# Reshaping a nanobody against a metal ABC transporter ATPase

The target was a protein from Burkholderiaceae annotated as a metal ABC transporter ATPase, and the sequence used may represent a single domain of it.

Target sequence: MGVGMQIAYLGFAGSAALEAEAGAQLVRLDRFRALISGCHLAIEALHTGNGRRAYDVRLDLITRGNELRPVQRCVGEDAKEAMCRAFTEAERALLALQNGQGKGTAATSPALEPGPHAHH

The site lay mostly on beta strands, where nonpolar side chains sit among charged and polar ones. The binder was a nanobody, a single antibody domain whose framework carries three loops, CDR1, CDR2 and CDR3.

Starting nanobody: QLQLQESGPGLVKPSETLSLTCTVSGGSGISSSYYSGWIRQPPGKGLEWIGHIFYNGGRFYEPSLENRVTISVDTSKNQFSLKLSSVTAADTAVYYCARFDHSRPEYHRGQGTLVTVSS

Modelled complex:
């Protein structure tokens, strides 16, 4: 596997099942190893007002130029399902880039584009 | 309007510690809705991610720098910082602080500050 991953659990301890799911999801990104060297996965437990637990899953891709590109966050009551959606978003963005589709401007760039200096 | 501003010494001697502070003003300040972090651009090279930190404690660092880098946050001052120890000439770069937004997704960075490592 040519794509590395670091995981952070916030507000809960994680589990072996979540570690295994994250590893399985990471395999989906291996075919894009020419574009990225790694990713960061953060899973945060949220407490809703009605006592139900939700999970906020954030994924960042690390390009071969060592830039961090955020992926659309995914929230759900099932952490594995939200994680799967986050990797689906990453895969779609990477597939589009690999197929030679255009890149956006710095302010509205796809998740795979390097970010510009700030202007919002 | 969101502003990020780097501050710190522009010249650091080899083997010493590079130390920078980013002050966040405008917008919503530092919160759990964003990651905060640092990137740099060495002369003639592309941008390099250094690391980031959640408002509430999670930290990710570039593996090749992990043993030398610390990112910390002071929420009372809306500031976060970078310390990079044992610097060499290879650490000369323009350093940018940045905020990473996962809802659009995009990031914003400051104007950047050149740090030169020289004896």
């Amino acid at each position: 596997m040519g794509v590395g991953m670091q995981i952070a659990y916030l507000g809960f301890a994680g589990s072996a099942a979540l570690e295994a799911e994250a590893g399985a999801q990471l395999v989906r990104l291996d075919r894009f190893r020419a574009l990225i060297s790694g990713c960061h996965l953060a899973i945060e437990a949220l407490h809703t007002g009605n006592g139900r637990r939700a999970y906020d899953v954030r994924l960042d891709l690390i390009t071969r130029g060592n830039e961090l590109r955020p992926v659309q966050r995914c929230v759900g009551e099932d952490a594995k399902e939200a994680m799967c959606r986050a990797f689906t978003e990453a895969e779609r963005a990477l597939l589009a880039l690999q197929n030679g589709q255009g890149k956006g401007t710095a302010a509205t760039s796809p998740a795979l584009e390097p970010g510009p200096h700030a202007h919002h | 309007q969101l502003q990020l501003q780097e501050s710190g010494p522009g010249l650091v001697k080899p083997s010493e510690t590079l130390s920078l502070t980013c002050t966040v003003s405008g917008g919503s300040g530092i919160s759990s809705s964003y990651y905060s972090g640092w990137i740099r651009q060495p002369p003639g090279k592309g941008l390099e991610w250094i690391g980031h930190i959640f408002y509430n404690g999670g930290r990710f660092y570039e593996p090749s720098l992990e043993n030398r880098v610390t990112i910390s946050v002071d929420t009372s001052k809306n500031q976060f910082s970078l310390k990079l120890s044992s610097v060499t000439a290879a650490d000369t770069a323009v350093y940018y602080c940045a905020r990473f937004d996962h809802s659009r997704p995009e990031y914003h960075r400051g104007q950047g500050t050149l740090v030169t490592v020289s004896s």

Numbering runs sequentially along each chain and follows no antibody scheme. At the start, CDR1 lay against target R58 and D60, CDR2 covered the area around target A8, L10, H40 and A42, and CDR3 reached target R58, D60 and the stretch from L68 to R73. All structures and outcomes here are a model's predictions, and none was checked by experiment.

Each candidate carried one or two swaps and was compared with the reference, meaning the best design up to that point.

## CDR3 around target P70

The first candidate combined D101L and E106W in CDR3, and its predicted binding was much weaker. Binder D101 had only grazed target P70, as E106 had grazed target P70 and H120. With both acidic side chains replaced by hydrophobic ones, the model could not place the nanobody with confidence. Such faint contacts did not explain so large a loss.

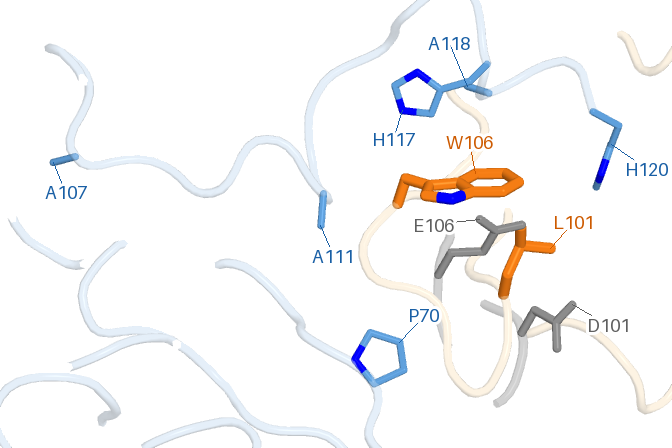
The D101L and E106W swaps, with old side chains in gray, new ones in orange and target residues, including P70 and H120, in blue. Throughout, dashed lines are the polar contacts of just the one model drawn; the description keeps to bonds found in a majority of the models.

D101L was then tried alone, and it too was expected to reduce affinity sharply. The light touch on target P70 gave way to an uncertain complex. Aspartate may have helped to shape CDR3, a job that would require little contact with the target.

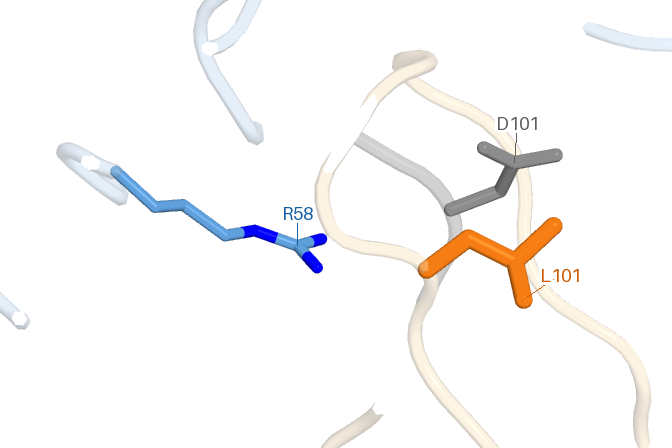
The D101L swap, shown with target R58.

Pairing P105F with E106L made the nanobody far less likely to bind, by the model. Binder P105 had rested against target P70 and V71, while E106 was peripheral, and no reliable arrangement emerged after the swaps. Proline restricts the backbone, so its removal may have unsettled the loop, although the effects of the two swaps could not be separated.

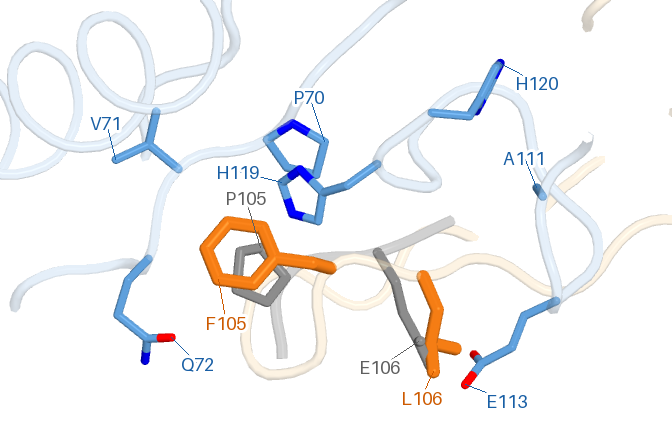
The P105F and E106L swaps, with target residues including P70, V71 and Q72.

## The loops facing target R58, H40 and L68

The next candidate joined Y35F in CDR1 with F100Y in CDR3, and predicted binding was greatly improved. Binder Y35 had lain against target R58 and D60, whereas F35 met target A42 and R58. Binder Y100 kept the contact that F100 had made with target L68 and added target P70.

In effect, one ring lost a hydroxyl and another gained one. Phenylalanine plausibly suited the nonpolar A42, and tyrosine offered a longer reach, but neither swap could be credited alone. Both were carried forward in the new reference.

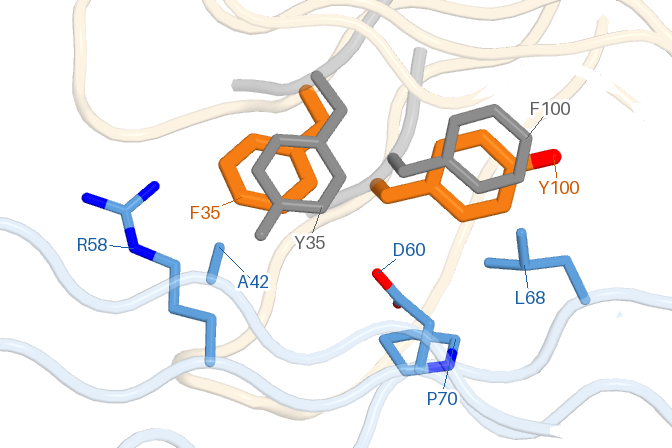
The Y35F and F100Y swaps among target A42, R58, D60, L68 and P70.

With S32W in CDR1, predicted binding fell steeply. Binder S32 had formed a backbone hydrogen bond to target R58, and the tryptophan version had no dependable placement. A large indole ring may have been hard to accommodate where the loop had held a small polar residue.

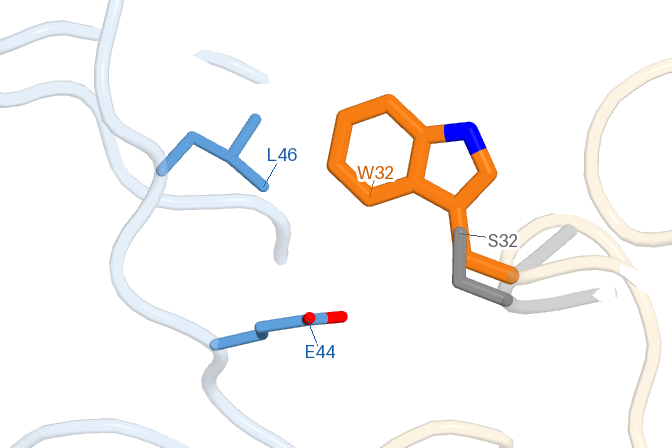
The S32W swap laid onto the reference pose, with target E44 and L46.

H52F in CDR2 was expected to reduce affinity greatly. Binder H52 had sat against target H40 and L68, but with phenylalanine the model found no convincing complex. Both side chains are flat rings, so histidine's smaller size or its hydrogen-bonding nitrogens may have mattered.

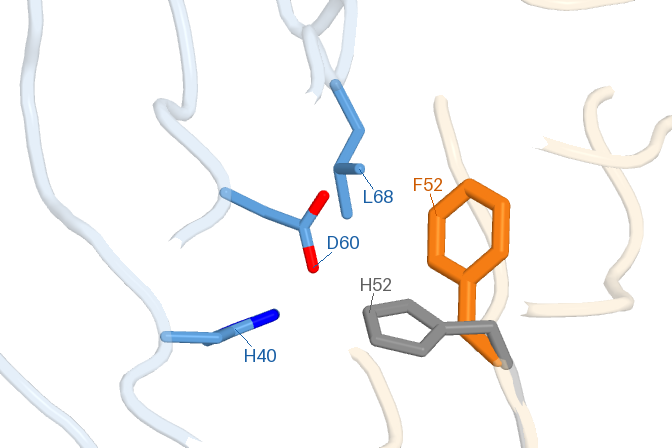
The H52F swap laid onto the reference pose, with target H40, D60 and L68.

A candidate carrying Y100F and E106A had much weaker predicted binding. Binder F100 held on to target L68 but lost target P70, and binder P105 also stopped packing against that proline. A106 merely brushed target P70 and T105, and a new backbone hydrogen bond from binder W49 to target N66 did not compensate. Looser packing around P70 was a plausible cause, though either swap could have contributed.

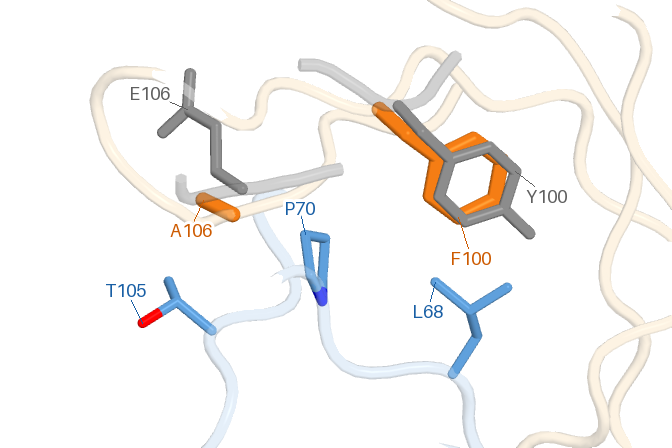
The Y100F and E106A swaps, with target L68, P70 and T105.

By the model, P105G left the nanobody far less likely to bind. Binder P105 had fitted against target P70, V71 and Q72, which glycine only skimmed. Glycine has no side chain and frees the backbone, so the swap probably cost both contact surface and loop stiffness.

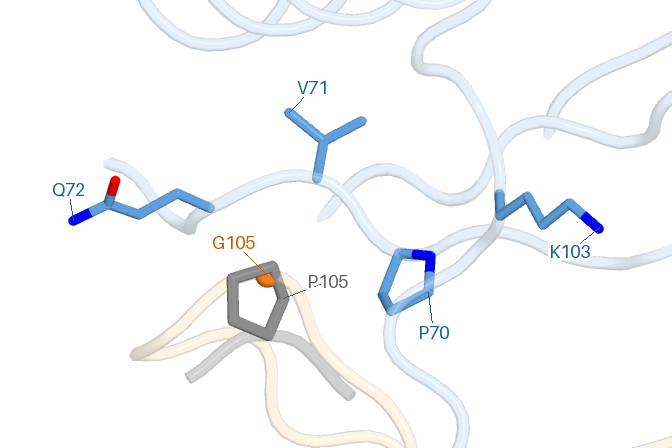
The P105G swap, with target P70, V71, Q72 and K103.

Back in CDR1, S32L greatly reduced predicted binding. In place of a complex with a backbone hydrogen bond to target R58, the model gave no trustworthy pose. Leucine and tryptophan had now fared alike, suggesting that the loop's shape depended on a small or polar residue here.

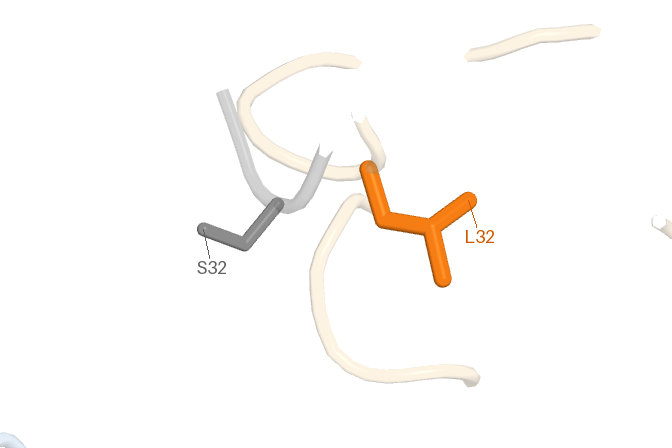
The S32L swap laid onto the reference pose, with no target residue near enough to be drawn.

When N56T in CDR2 accompanied Y100F, predicted binding was weaker. Binder position 56 stayed at the fringe of target L10 and E44, while F100 again kept target L68 and lost P70. The nanobody also shifted, and binder F54 came away from target A8. Both candidates containing Y100F had lost ground, which pointed toward tyrosine at this position without isolating its effect.

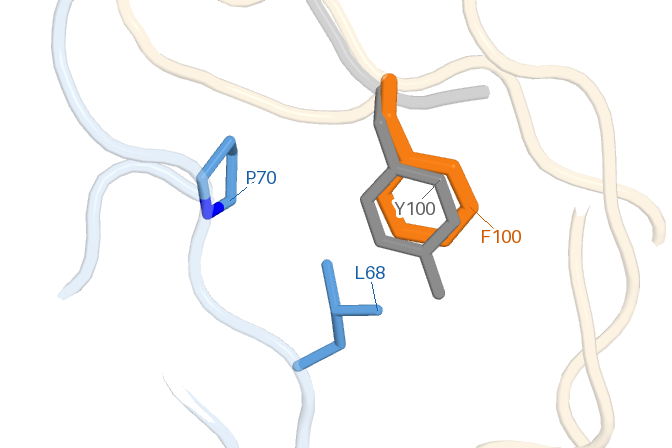
The Y100F swap, with target L68 and P70.

## The target's Q6 to A8 strand and the patch around D60

The CDR2 swap F60Y was expected to reduce affinity by a wide margin. Binder F60 had covered target Q6, I7, A8 and H40, but Y60, in a shifted pose, made only glancing contact with target D60. Binder H52, F54 and Y107 also lost their packing against target H40, A42 and E67, respectively. The added hydroxyl may have found neither room nor a hydrogen-bond partner in the original spot.

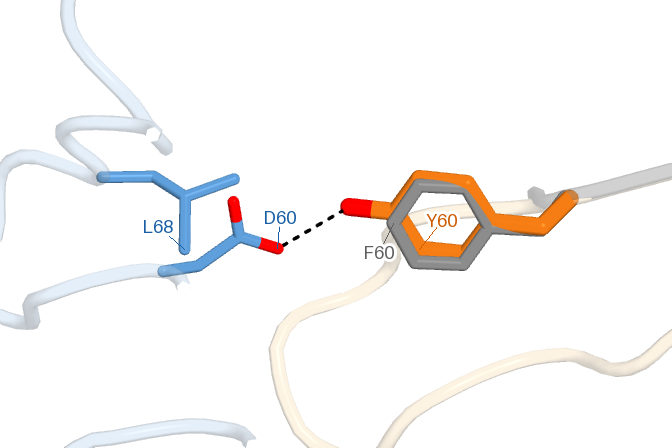
The F60Y swap, with the old binder laid onto the new pose beside target D60 and L68.

Together, F35R in CDR1 and H102L in CDR3 made binding far less likely, by the model. Binder F35 had contacted target A42 and R58. Binder H102 had nestled among target R58, D60, P70 and R73, with a hydrogen bond to D60 and a backbone-to-backbone one with R73. No credible complex remained. Arginine could have been repelled by target R58, and leucine's side chain cannot form hydrogen bonds, so either swap might have been responsible.

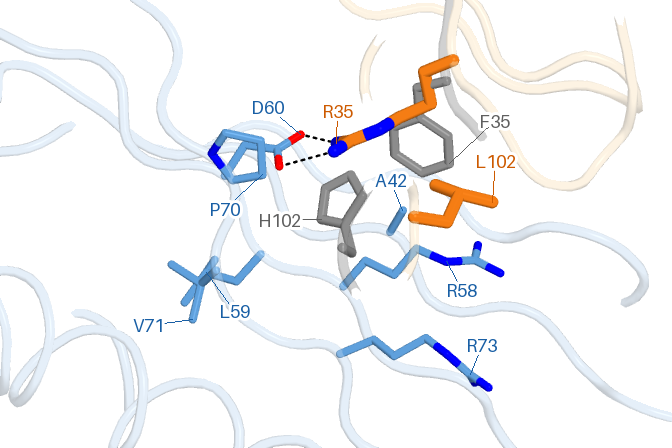
The F35R and H102L swaps, with target residues including A42, R58, D60, P70 and R73.

With F60M, predicted binding was stronger. Binder M60 touched the same target residues as phenylalanine had, namely Q6, I7, A8 and H40. The pose moved, bringing binder Y107 against target R69, while binder S32 lost its hydrogen bond to target R58 and binder H52 left target H40.

Methionine is nonpolar but flexible, and it may have filled the same patch while letting the nanobody settle differently. This candidate became the reference, adding F60M to Y35F and F100Y.

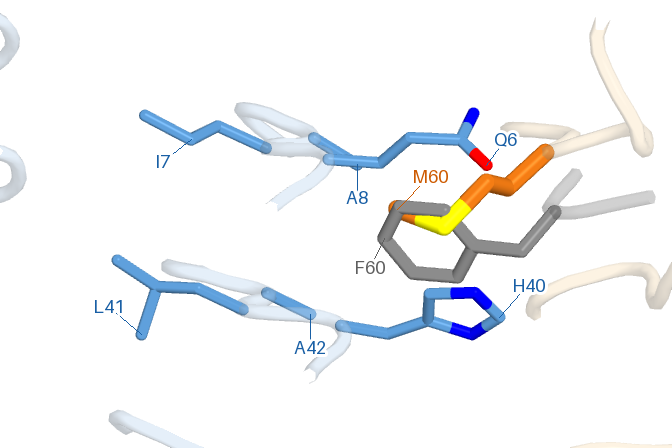
The F60M swap, with target Q6, I7, A8, H40, L41 and A42.

Combining M60Y with H102R sharply reduced predicted binding. The model could no longer position the nanobody reliably, where previously M60 had met the target's Q6 to A8 strand and H102 had bonded to target D60. Tyrosine had already fared poorly at binder position 60, so this result said little about arginine, which can pair with aspartate but is much longer than histidine.

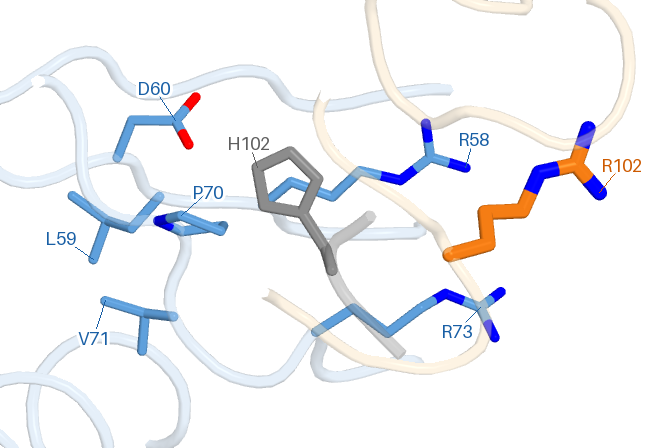
The H102R swap laid onto the reference pose, with target residues including R58, D60, P70 and R73.

## Aromatic side chains and their neighbours across the loops

F54Y in CDR2 and Y100H in CDR3 gave a candidate with far weaker predicted binding. Binder Y54 kept phenylalanine's contacts with target A8, L10 and A42, and H100 stayed on target L68 while gaining a hydrogen bond to target D60. Binder S32 regained its bond to target R58, but binder Y107 lost both its hydrogen bond to target E67 and its contact with target R69. The cost may have come from putting a hydroxyl on a nonpolar patch, from disturbing Y107, or from both.

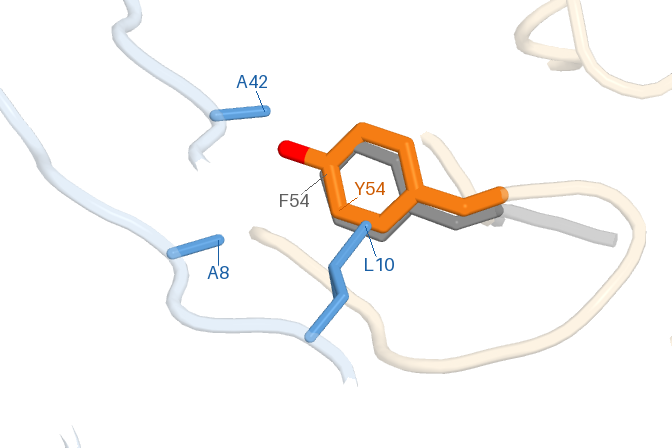
The F54Y swap, with target A8, L10 and A42.

S33L in CDR1 with Y61G in CDR2 was expected to reduce affinity severely. Binder S33 had scarcely reached target R58, and Y61 had made a backbone hydrogen bond to target Q6. After the swaps, the nanobody's placement was uncertain. Glycine might have loosened the segment beside binder M60, or leucine might have crowded CDR1, but the contacts did not settle the matter.

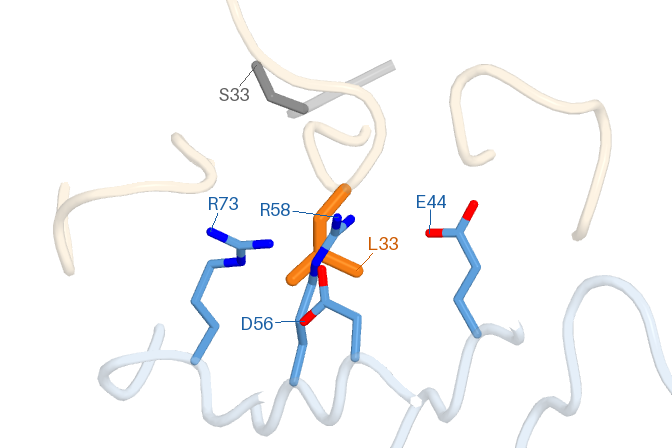
The S33L swap laid onto the reference pose, with target E44, D56, R58 and R73.

On its own, H102L made the nanobody much less likely to bind, by the model. Histidine's packing against target R58, D60, P70 and R73 gave way to a poorly defined complex. Leucine offers similar bulk but cannot hydrogen-bond to the carboxylate of target D60, which suggested that this charged patch needed a polar partner.

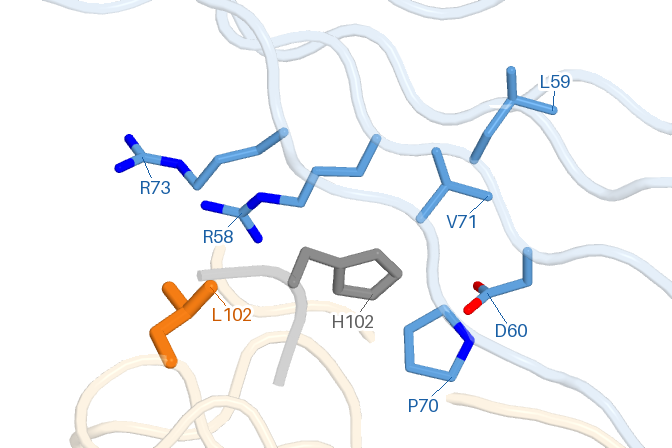
The H102L swap laid onto the reference pose, with target residues including R58, D60, P70 and R73.

After Y107Q in CDR3, predicted binding was reduced. Binder Y107 had hydrogen-bonded to target E67 and leaned on target R69 and P70. Glutamine instead bonded to the backbone of target L68, and binder S32 recovered its bond to target R58. These new bonds apparently did not make up for the lost ring and its link to E67.

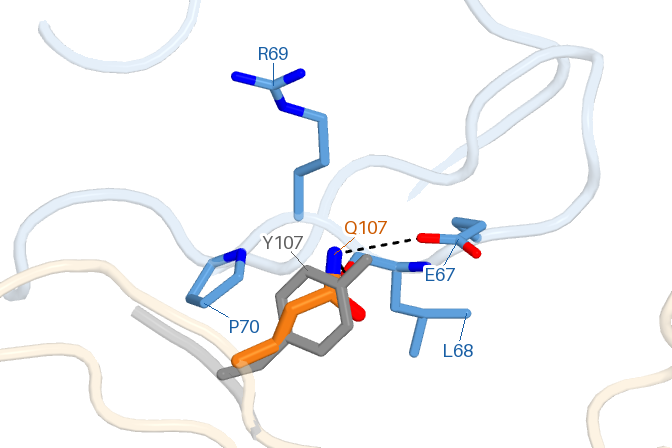
The Y107Q swap, with target E67, L68, R69 and P70.

## The interface as a whole

The best design overall was the reference carrying Y35F, F60M and F100Y, and its predicted binding was much stronger than that of the starting nanobody.

Final nanobody: QLQLQESGPGLVKPSETLSLTCTVSGGSGISSSYFSGWIRQPPGKGLEWIGHIFYNGGRMYEPSLENRVTISVDTSKNQFSLKLSSVTAADTAVYYCARYDHSRPEYHRGQGTLVTVSS

The model was confident in this interface. Around the main contacts, binder N56 hydrogen-bonded to target E44, and binder L47, Y61 and S103 made backbone hydrogen bonds to target N66, Q6 and Q72, respectively. From the framework, binder W49 lay against target H40 and L68.

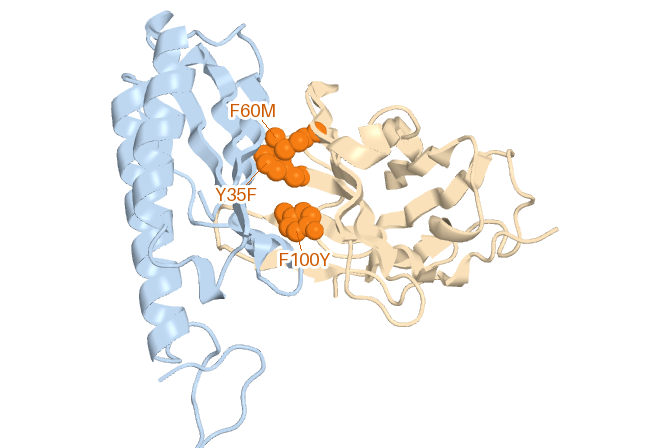
The whole final complex, with the target in pale blue, the binder in pale orange and the side chains that differ from the start as orange spheres.

On the surface formed by target Q6 to A8, L10, H40 and A42, the predictions favored nonpolar binder side chains, namely F35, F54 and M60. The evidence was clearest at binder position 60, where flexible methionine was preferred to phenylalanine and tyrosine was strongly disfavored. Positions 35 and 54 were only ever changed alongside another swap.

Around target D60 and along E67 to R73, the predictions favored rings on the binder. These were histidine at 102 to bond with target D60, proline at 105 against target P70 to Q72, tyrosine at 107 to span target E67, R69 and P70, and probably tyrosine at 100 over target L68.

The predictions argued against bulky hydrophobic residues at binder position 32, phenylalanine at 52, leucine at 101 or 102, and glycine at 105. A residue with little target contact was not necessarily free to change, and an extra hydrogen bond did not guarantee a gain. The model preferred modest adjustments to side chains already in the interface, with the CDR3 contacts around them preserved.